The target is the surface-adhesin protein E-like domain-containing protein from Sphingomonas.

Target sequence: MRPIWMLIAVLAMPAAAAAPMPRWAAVGTGAGGGAIEIDRASLTWRAQQRVWWRIRYVPAKRDGTVEERHLELIDCRSGESAVIETVSLNGAGQVIANQRDGEELAMQRINPPTPGTTGETVVEGACRLRPPPPPPPRKRR

Starting minibinder sequence: MSPLEEYNALRALFNRYERNGMDPNPEVERKLERIERRIEELLRRYPGELTEEQRRAMRGSLEDVREFKEALRRR

The predicted pose of the binder on its target:
Amino acid sequence: MRPIWMLIAVLAMPAAAAAPMPRWAAVGTGAGGGAIEIDRASLTWRAQQRVWWRIRYVPAKRDGTVEERHLELIDCRSGESAVIETVSLNGAGQVIANQRDGEELAMQRINPPTPGTTGETVVEGACRLRPPPPPPPRKRR
Amino acid sequence: MSPLEEYNALRALFNRYERNGMDPNPEVERKLERIERRIEELLRRYPGELTEEQRRAMRGSLEDVREFKEALRRR
């Protein structure tokens, strides 16, 4: 029979400083297996967002693309979105395709994403990851 | 519009179909065929205005478009 000893070691751990959040937040995988990530630096607290997101491929696509970056207009109130700009990069980090349609054309195409698609993953992820609003200015006196 | 600018626009349109996972229908298939034919024509008519690396990427995009079309037809 082993003696019963109350070994309650209360480890008073100091409050750890929060680790920096990675700039690219993983939010899912596309239909082709590519990793989908949101650029945290492009997010604001506002309902309307201009969000950079990327999809990375292993292996590369047949055109040599390893990474596609998209700038997307997202309205988190309605759940509607449309792509403004697409950039494709090869394994050497060189741009091999670049198209910017602009916000006017994007607004003409804005609609909710189809469920179960990359578009849905991006909209839901970006809207979930928004930072909190800034505090209001302090009153003088 | 330069051949590279037009290719970039066609590729962006194709990327929209890829992102949205369009249900098969004749209109989507016709637009994908138009994208395919136009990229083929750009490669045929303007090879001297493109680098070999650009032409290789454009040929790869053709393969991606063709594979996507076949995947839609199997649904």
């Amino acid at each position: 029979m082993r003696p019963i000893w109350m070994l309650i070691a209360v480890l008073a751990m100091p409050a750890a400083a929060a680790a920096p959040m990675p700039r690219w937040a993983a939010v899912g995988t596309g239909a082709g297996g590519g990793a989908i990530e949101i650029d945290r630096a492009s997010l604001t607290w506002r309902a309307q967002q201009r969000v950079w997101w990327r999809i990375r491929y292993v292996p590369a696509k047949r055109d040599g693309t390893v990474e596609e970056r998209h700038l997307e207009l997202i309205d988190c109130r309605s759940g509607e979105s449309a792509v403004i700009e697409t950039v494709s990069l090869n394994g050497a980090g060189q741009v091999i395709a670049n198209q910017r349609d602009g916000e006017e054309l994007a607004m003409q195409r804005i609609n909710p994403p189809t469920p179960g698609t990359t578009g849905e993953t991006v909209v839901e992820g970006a809207c979930r990851l928004r930072p909190p609003p800034p505090p209001p200015p302090r009153k003088r006196r | 519009m330069s051949p590279l600018e037009e290719y970039n626009a066609l590729r962006a349109l194709f990327n929209r179909y890829e992102r949205n996972g369009m249900d098969p229908n004749p209109e989507v298939e016709r637009k994908l065929e138009r994208i395919e034919r136009r990229i083929e024509e750009l490669l045929r008519r303007y090879p001297g205005e493109l680098t070999e690396e650009q032409r290789r990427a454009m040929r790869g995009s053709l393969e991606d478009v063709r594979e996507f079309k076949e995947a839609l037809r199997r649904r």

Every structure and binding outcome here is a computed prediction, with no measurement behind it.

## Design 1: E18R+D64L

E18R+D64L is predicted to be harmful. In the starting binder, E18 on helix 1 forms a salt bridge with target K61, and D64 on helix 3 forms one with target R62. The edits reverse one charge and erase the other, and the variant has no reliable bound structure. This basic target loop probably favors acidic partners. The start remains the working design.

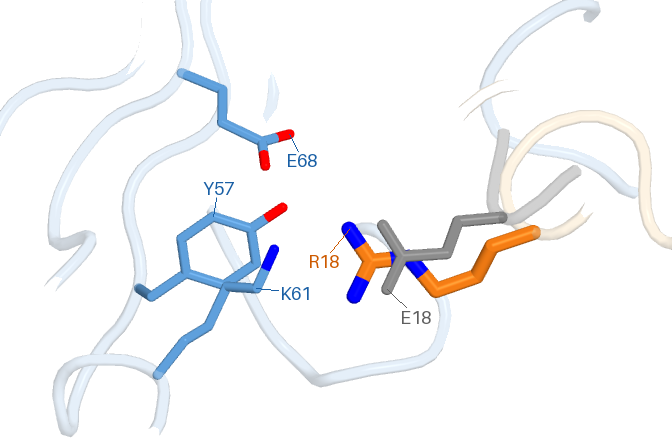
E18R with target Y57, K61 and E68, showing the old side chain in gray, the new one in orange and target residues in blue. Dashes in these pictures mark polar contacts in a single prediction; the text goes by what most predictions agree on, which may be fewer bonds.

## Design 2: A9T+G60K

The prediction for A9T+G60K is also harmful. Binder A9, on helix 1, hydrogen-bonds through its backbone to target Q99, while G60 on helix 3 only grazes target R62 and D63. Added bulk, or a positive charge near R62, could be the trouble, but the variant cannot be placed with enough certainty to tell.

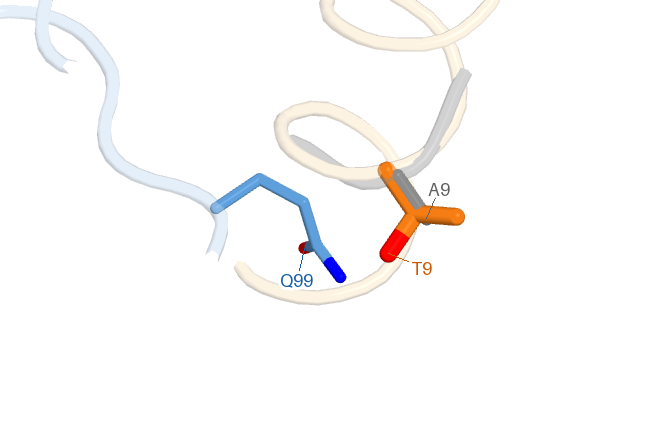
A9T beside target Q99, with the variant laid onto the earlier design's pose.

## Design 3: R19N+D23G

R19N+D23G is predicted to be helpful, and both edits enter the working design. At the end of helix 1, binder R19 rested against target W53, T118 and G119. The smaller, neutral asparagine still meets W53 and T118, and its backbone now hydrogen-bonds to the backbones of T118 and G119. Binder loop position 23 makes no lasting target contact before or after, but glycine could help the loop adjust, so the credit belongs to the pair.

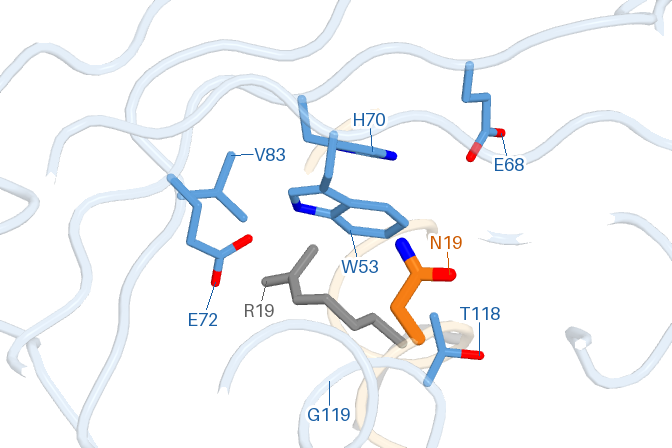
R19N among target W53, E68, H70, E72, V83, T118 and G119.

## Design 4: N8R

On its own, N8R is predicted to be very helpful, and it is carried forward. Binder N8, on helix 1, lay against target A97 and N98 and hydrogen-bonded to the N98 backbone. Arginine reaches farther along that target strand, covering I96 and A97 and bonding to the backbone of V95, while its own backbone bonds to that of N98.

Nearby, binder A12 gains contact with target T86 and N98, although binder A9 loses its bond to Q99 and binder R11 lets go of T65 and E68. Arginine may suit the strand because its long stem can cover nonpolar side chains while its tip donates hydrogen bonds.

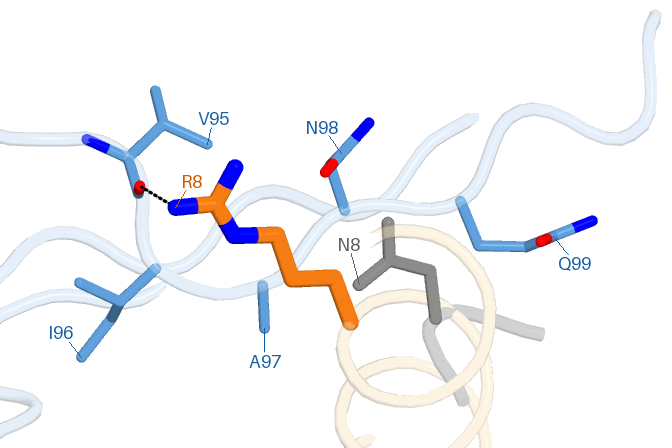
N8R along target V95, I96, A97, N98 and Q99.

## Design 5: E18D+N20D

E18D+N20D is predicted to be very harmful. Binder D18 keeps the salt bridge to target K61, but the loop residue at 20 trades its hydrogen bond to target T117 for faint contact with T118 and G119. Binder N19 also loses its hold on T118, gaining a bond to target Y57. A disturbed fit at this target loop is a plausible cause, though the shorter acid at 18 may contribute.

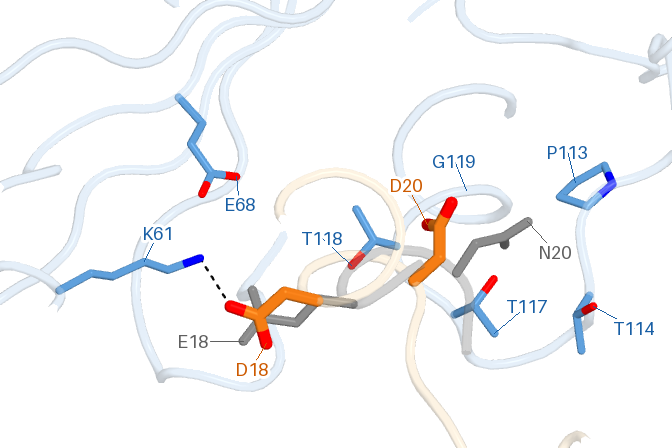
N20D and E18D with target K61, E68, P113, T114, T117, T118 and G119.

## Design 6: R11V+A57H

Combining R11V+A57H is predicted to be strongly harmful. Binder R11, on helix 1, lies against target A97 and forms a salt bridge with D63, which binder A57 also touches from helix 3. Valine has neither arginine's reach nor its charge, and histidine may crowd D63. No dependable complex emerges to separate these explanations.

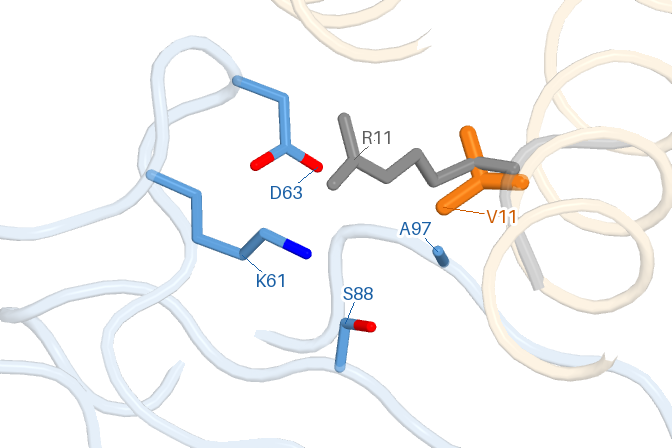
R11V laid onto the earlier design's pose, with target K61, D63, S88 and A97.

## Design 7: N19F

The single edit N19F is predicted to be very harmful. In the working design, binder N19 touches target W53 and T118 and hydrogen-bonds to E68, H70 and the T118 backbone. A phenylalanine side chain cannot make such bonds, which may matter in this version of the binder. With no trustworthy placement for the variant, it is unclear whether the ring itself fits.

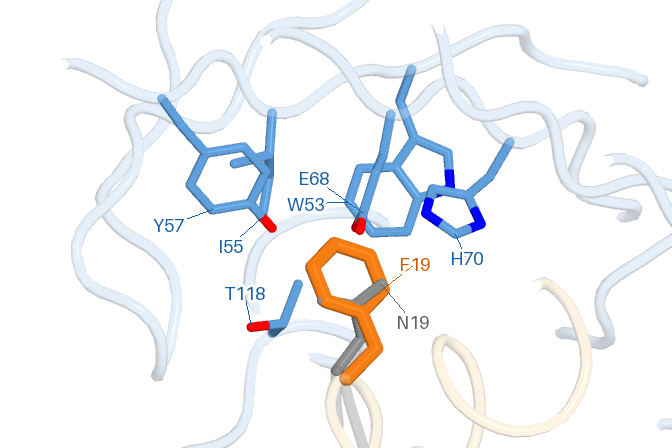
N19F with target W53, I55, Y57, E68, H70 and T118.

## Design 8: G21L+R34E

G21L+R34E is predicted to be helpful, and the pair joins the working design. Binder G21, in the loop after helix 1, only brushed target T117. Leucine settles against target W53, H70 and V83, whose rings and nonpolar surfaces suit a hydrophobic side chain. Binder N20 now leans on T117, while binder N19 gives up its W53 contact and its bonds to H70 and T118.

Position 34, on binder helix 2, has no persistent target contact in either form. Leucine is therefore the likelier source of the gain, though the edits are not tested separately.

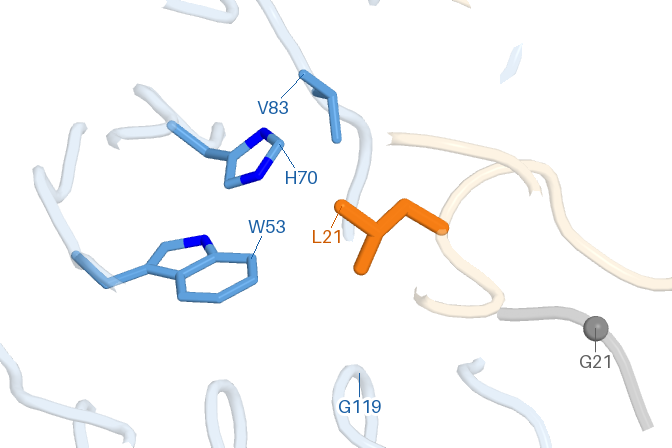
G21L with target W53, H70, V83 and G119, the old binder laid onto the new pose.

## Design 9: S61Q+E67I

S61Q+E67I, both on helix 3, is predicted to be very harmful. Binder S61 only skims target D63, but E67 forms a salt bridge with target R62 that isoleucine cannot replace. Losing that charge pair is a reasonable suspect, although the variant's binding position is too uncertain to confirm it.

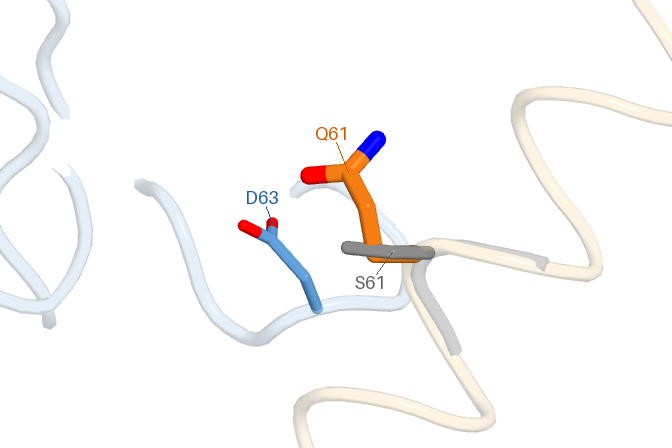
S61Q near target D63, with the variant laid onto the earlier design's pose.

## Design 10: L21K+S61A

A strongly harmful result is predicted for L21K+S61A. Binder K21 leaves the target's W53, H70 and V83 patch and just grazes T117, while position 61 keeps its slight contact with target D63. Binder N19 regains contacts with target W53, T118 and G119, but binder R8, N20 and A57 lose some packing. The patch appears to be a poor home for a charged side chain.

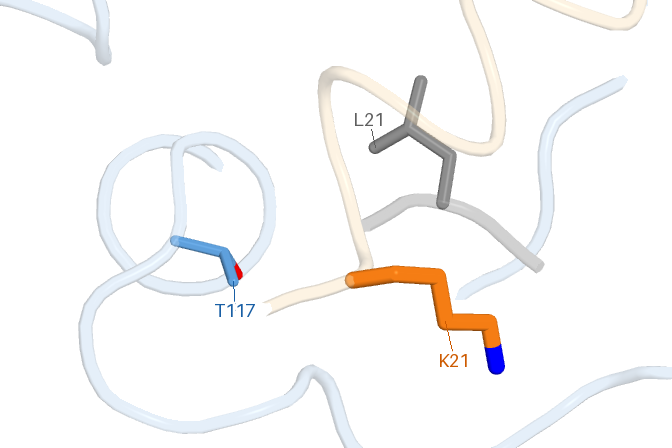
L21K near target T117, with the old binder laid onto the new pose.

## Design 11: R11Y+R16N

R11Y+R16N is predicted to be very harmful, and no credible bound arrangement results. Binder R16, on helix 1, stretches across target V83, T86 and Q99, hydrogen-bonds to T86 and the Q99 backbone, and forms a salt bridge with D101. Asparagine is neutral and probably too short for that job. Tyrosine at 11 also removes the charge that pairs with target D63, so either edit could be responsible.

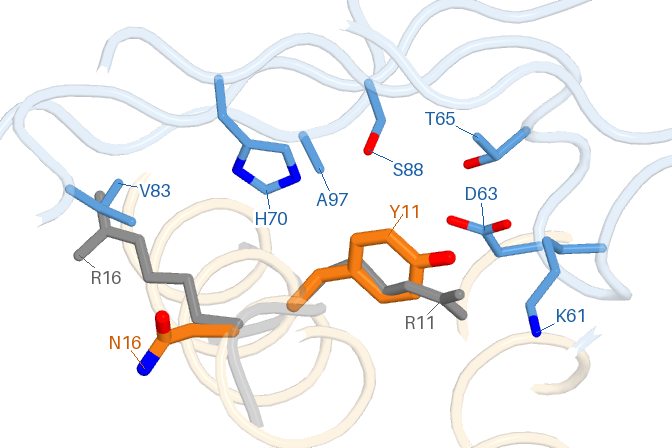
R16N and R11Y laid onto the earlier design's pose, with target K61, D63, T65, H70, V83, S88 and A97.

## Design 12: Y7N+R16L

Y7N+R16L is likewise predicted to be very harmful. Binder Y7, on helix 1, has only glancing contact with target D63 and I96. Leucine at 16 could mimic arginine's nonpolar stem, but not its bonds to target T86, Q99 and D101. That seems the larger loss, though the complex is unresolved and a role for Y7 remains possible.

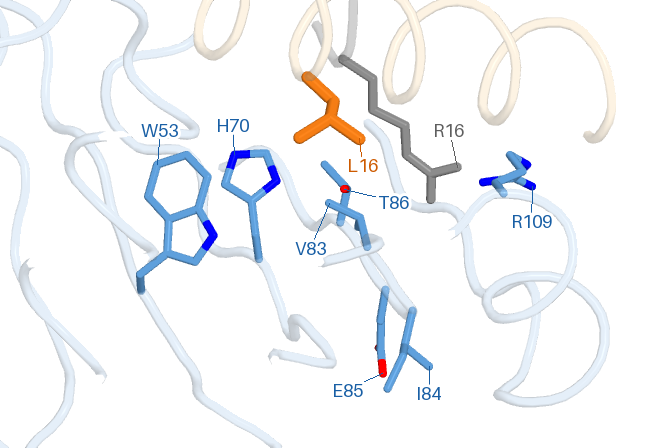
R16L with target W53, H70, V83, I84, E85, T86 and R109.

## Design 13: L21I

L21I is predicted to be very harmful, despite merely moving a methyl group. The binder's isoleucine still meets target W53 and V83 but loses leucine's contact with H70. Branching next to the backbone may change the side chain's reach or strain the loop. The contact change looks small for so large a penalty, but the result suggests that shape matters here as well as hydrophobicity.

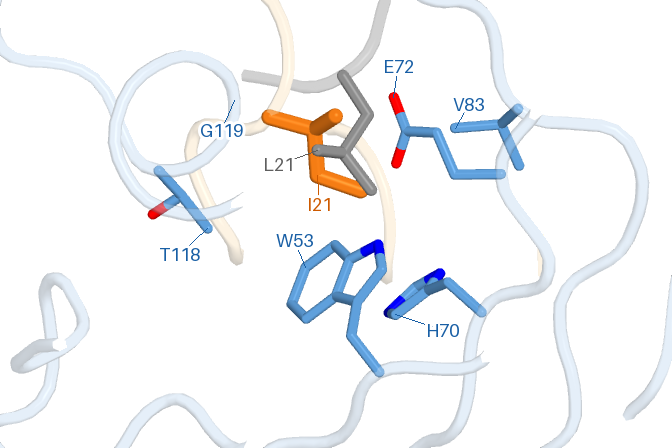
L21I with target W53, H70, E72, V83, T118 and G119.

## Design 14: R8Y+N19F

R8Y+N19F is predicted to be harmless, about level with the working design, which stays unchanged. Binder Y8 lies along target I96, A97 and N98, without R8's backbone bond to N98. Binder F19 gives up the hydrogen bond to target E68, nestles among A31, W53, I55, H70 and T118, and bonds through its backbone to T117, T118 and G119.

The binder also shifts on the target. N19F was very harmful in design 7, so its effect appears to depend on context: this binder also carries Y8, L21 and E34.

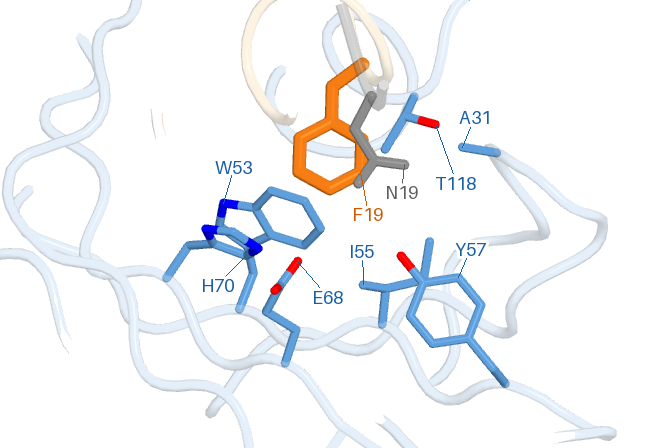
N19F among target A31, W53, I55, Y57, E68, H70 and T118.

## Design 15: N20S+E67A

For N20S+E67A, the prediction is very harmful. The smaller serine at binder position 20 retains little of the contact with target T117, and A67 loses the salt bridge to target R62. The binder shifts, with R8 losing target A97 and N98 and R11 losing its salt bridge to target D63. Trimming these side chains may loosen contacts that keep helix 1 aligned.

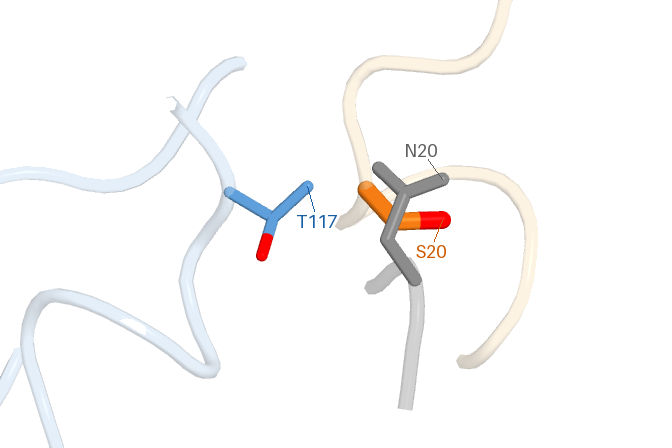
N20S beside target T117.

## Design 16: R8Y+R16Y

R8Y+R16Y is predicted to be strongly harmful, leaving no reliable model of the complex. Binder R8 had covered target I96 and A97, as tyrosine also did in design 14, so suspicion falls mainly on position 16. A rigid, neutral ring there cannot reproduce arginine's salt bridge with target D101.

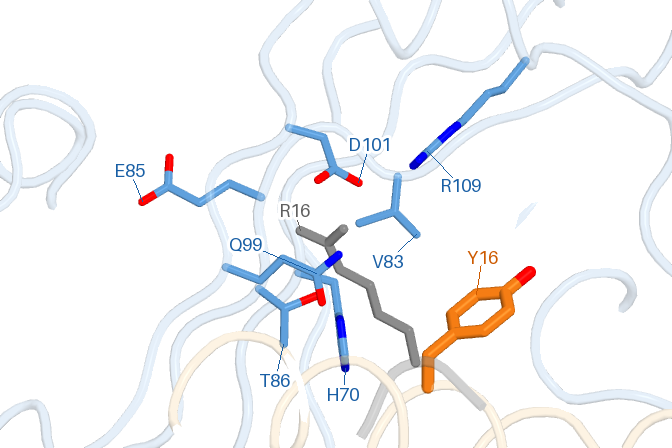
R16Y with target H70, V83, E85, T86, Q99, D101 and R109.

## Design 17: R8L+R16F

R8L+R16F is predicted to be very harmful too, again without a convincing bound structure. Leucine might cover target I96 and A97 as binder R8 did, but phenylalanine offers none of R16's polar bonds to target T86, Q99 and D101. Nonpolar bulk seems insufficient at 16, although the edit at 8 may share the blame.

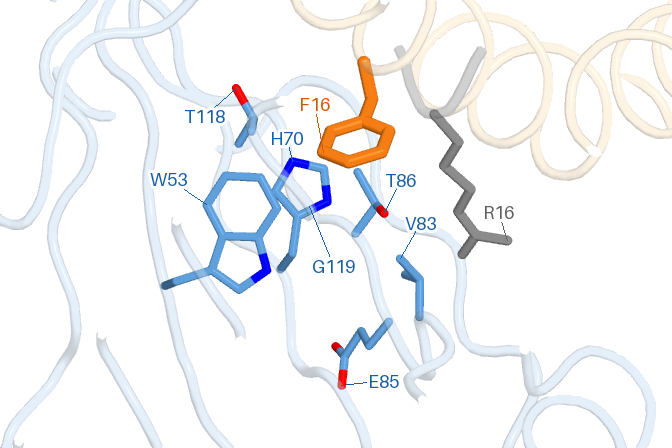
R16F with target W53, H70, V83, E85, T86, T118 and G119.

## The resulting binder

The best overall is design 8, which carries N8R+R19N+G21L+D23G+R34E. It is predicted to be far better than the start, and its interface is modelled with confidence.

Final sequence: MSPLEEYRALRALFNRYENNLMGPNPEVERKLEEIERRIEELLRRYPGELTEEQRRAMRGSLEDVREFKEALRRR

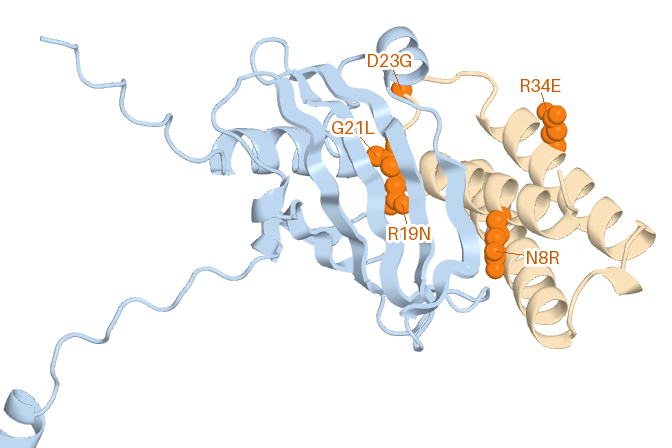
The whole final complex, with the target in pale blue, the binder in pale orange and side chains that differ from the start as orange spheres.

## What this target wants

The predictions favor an interface carried by binder helix 1. Position 8 suits a long side chain over target I96 and A97: arginine improves on asparagine, and tyrosine is tolerated alongside F19. Small A12 fits against target T86, N98 and Q99, and polar N15 bonds to target S88. Arginines at 11 and 16 pair with target D63 and D101. Every design replacing either fares much worse, though each also carries another edit.

Where helix 1 ends, the predictions favor asparagine at 19, with phenylalanine acceptable only in some contexts, and asparagine at 20 against target T117. Position 21 wants leucine on target W53, H70 and V83, and even isoleucine is a poor substitute.

The target's K61 and R62 favor acidic partners, supplied by binder E18 and by E63, D64 and E67 on helix 3. On the evidence of paired edits, the predictions argue against stripping away that negative charge, shrinking or acidifying position 20, and putting lysine at 21.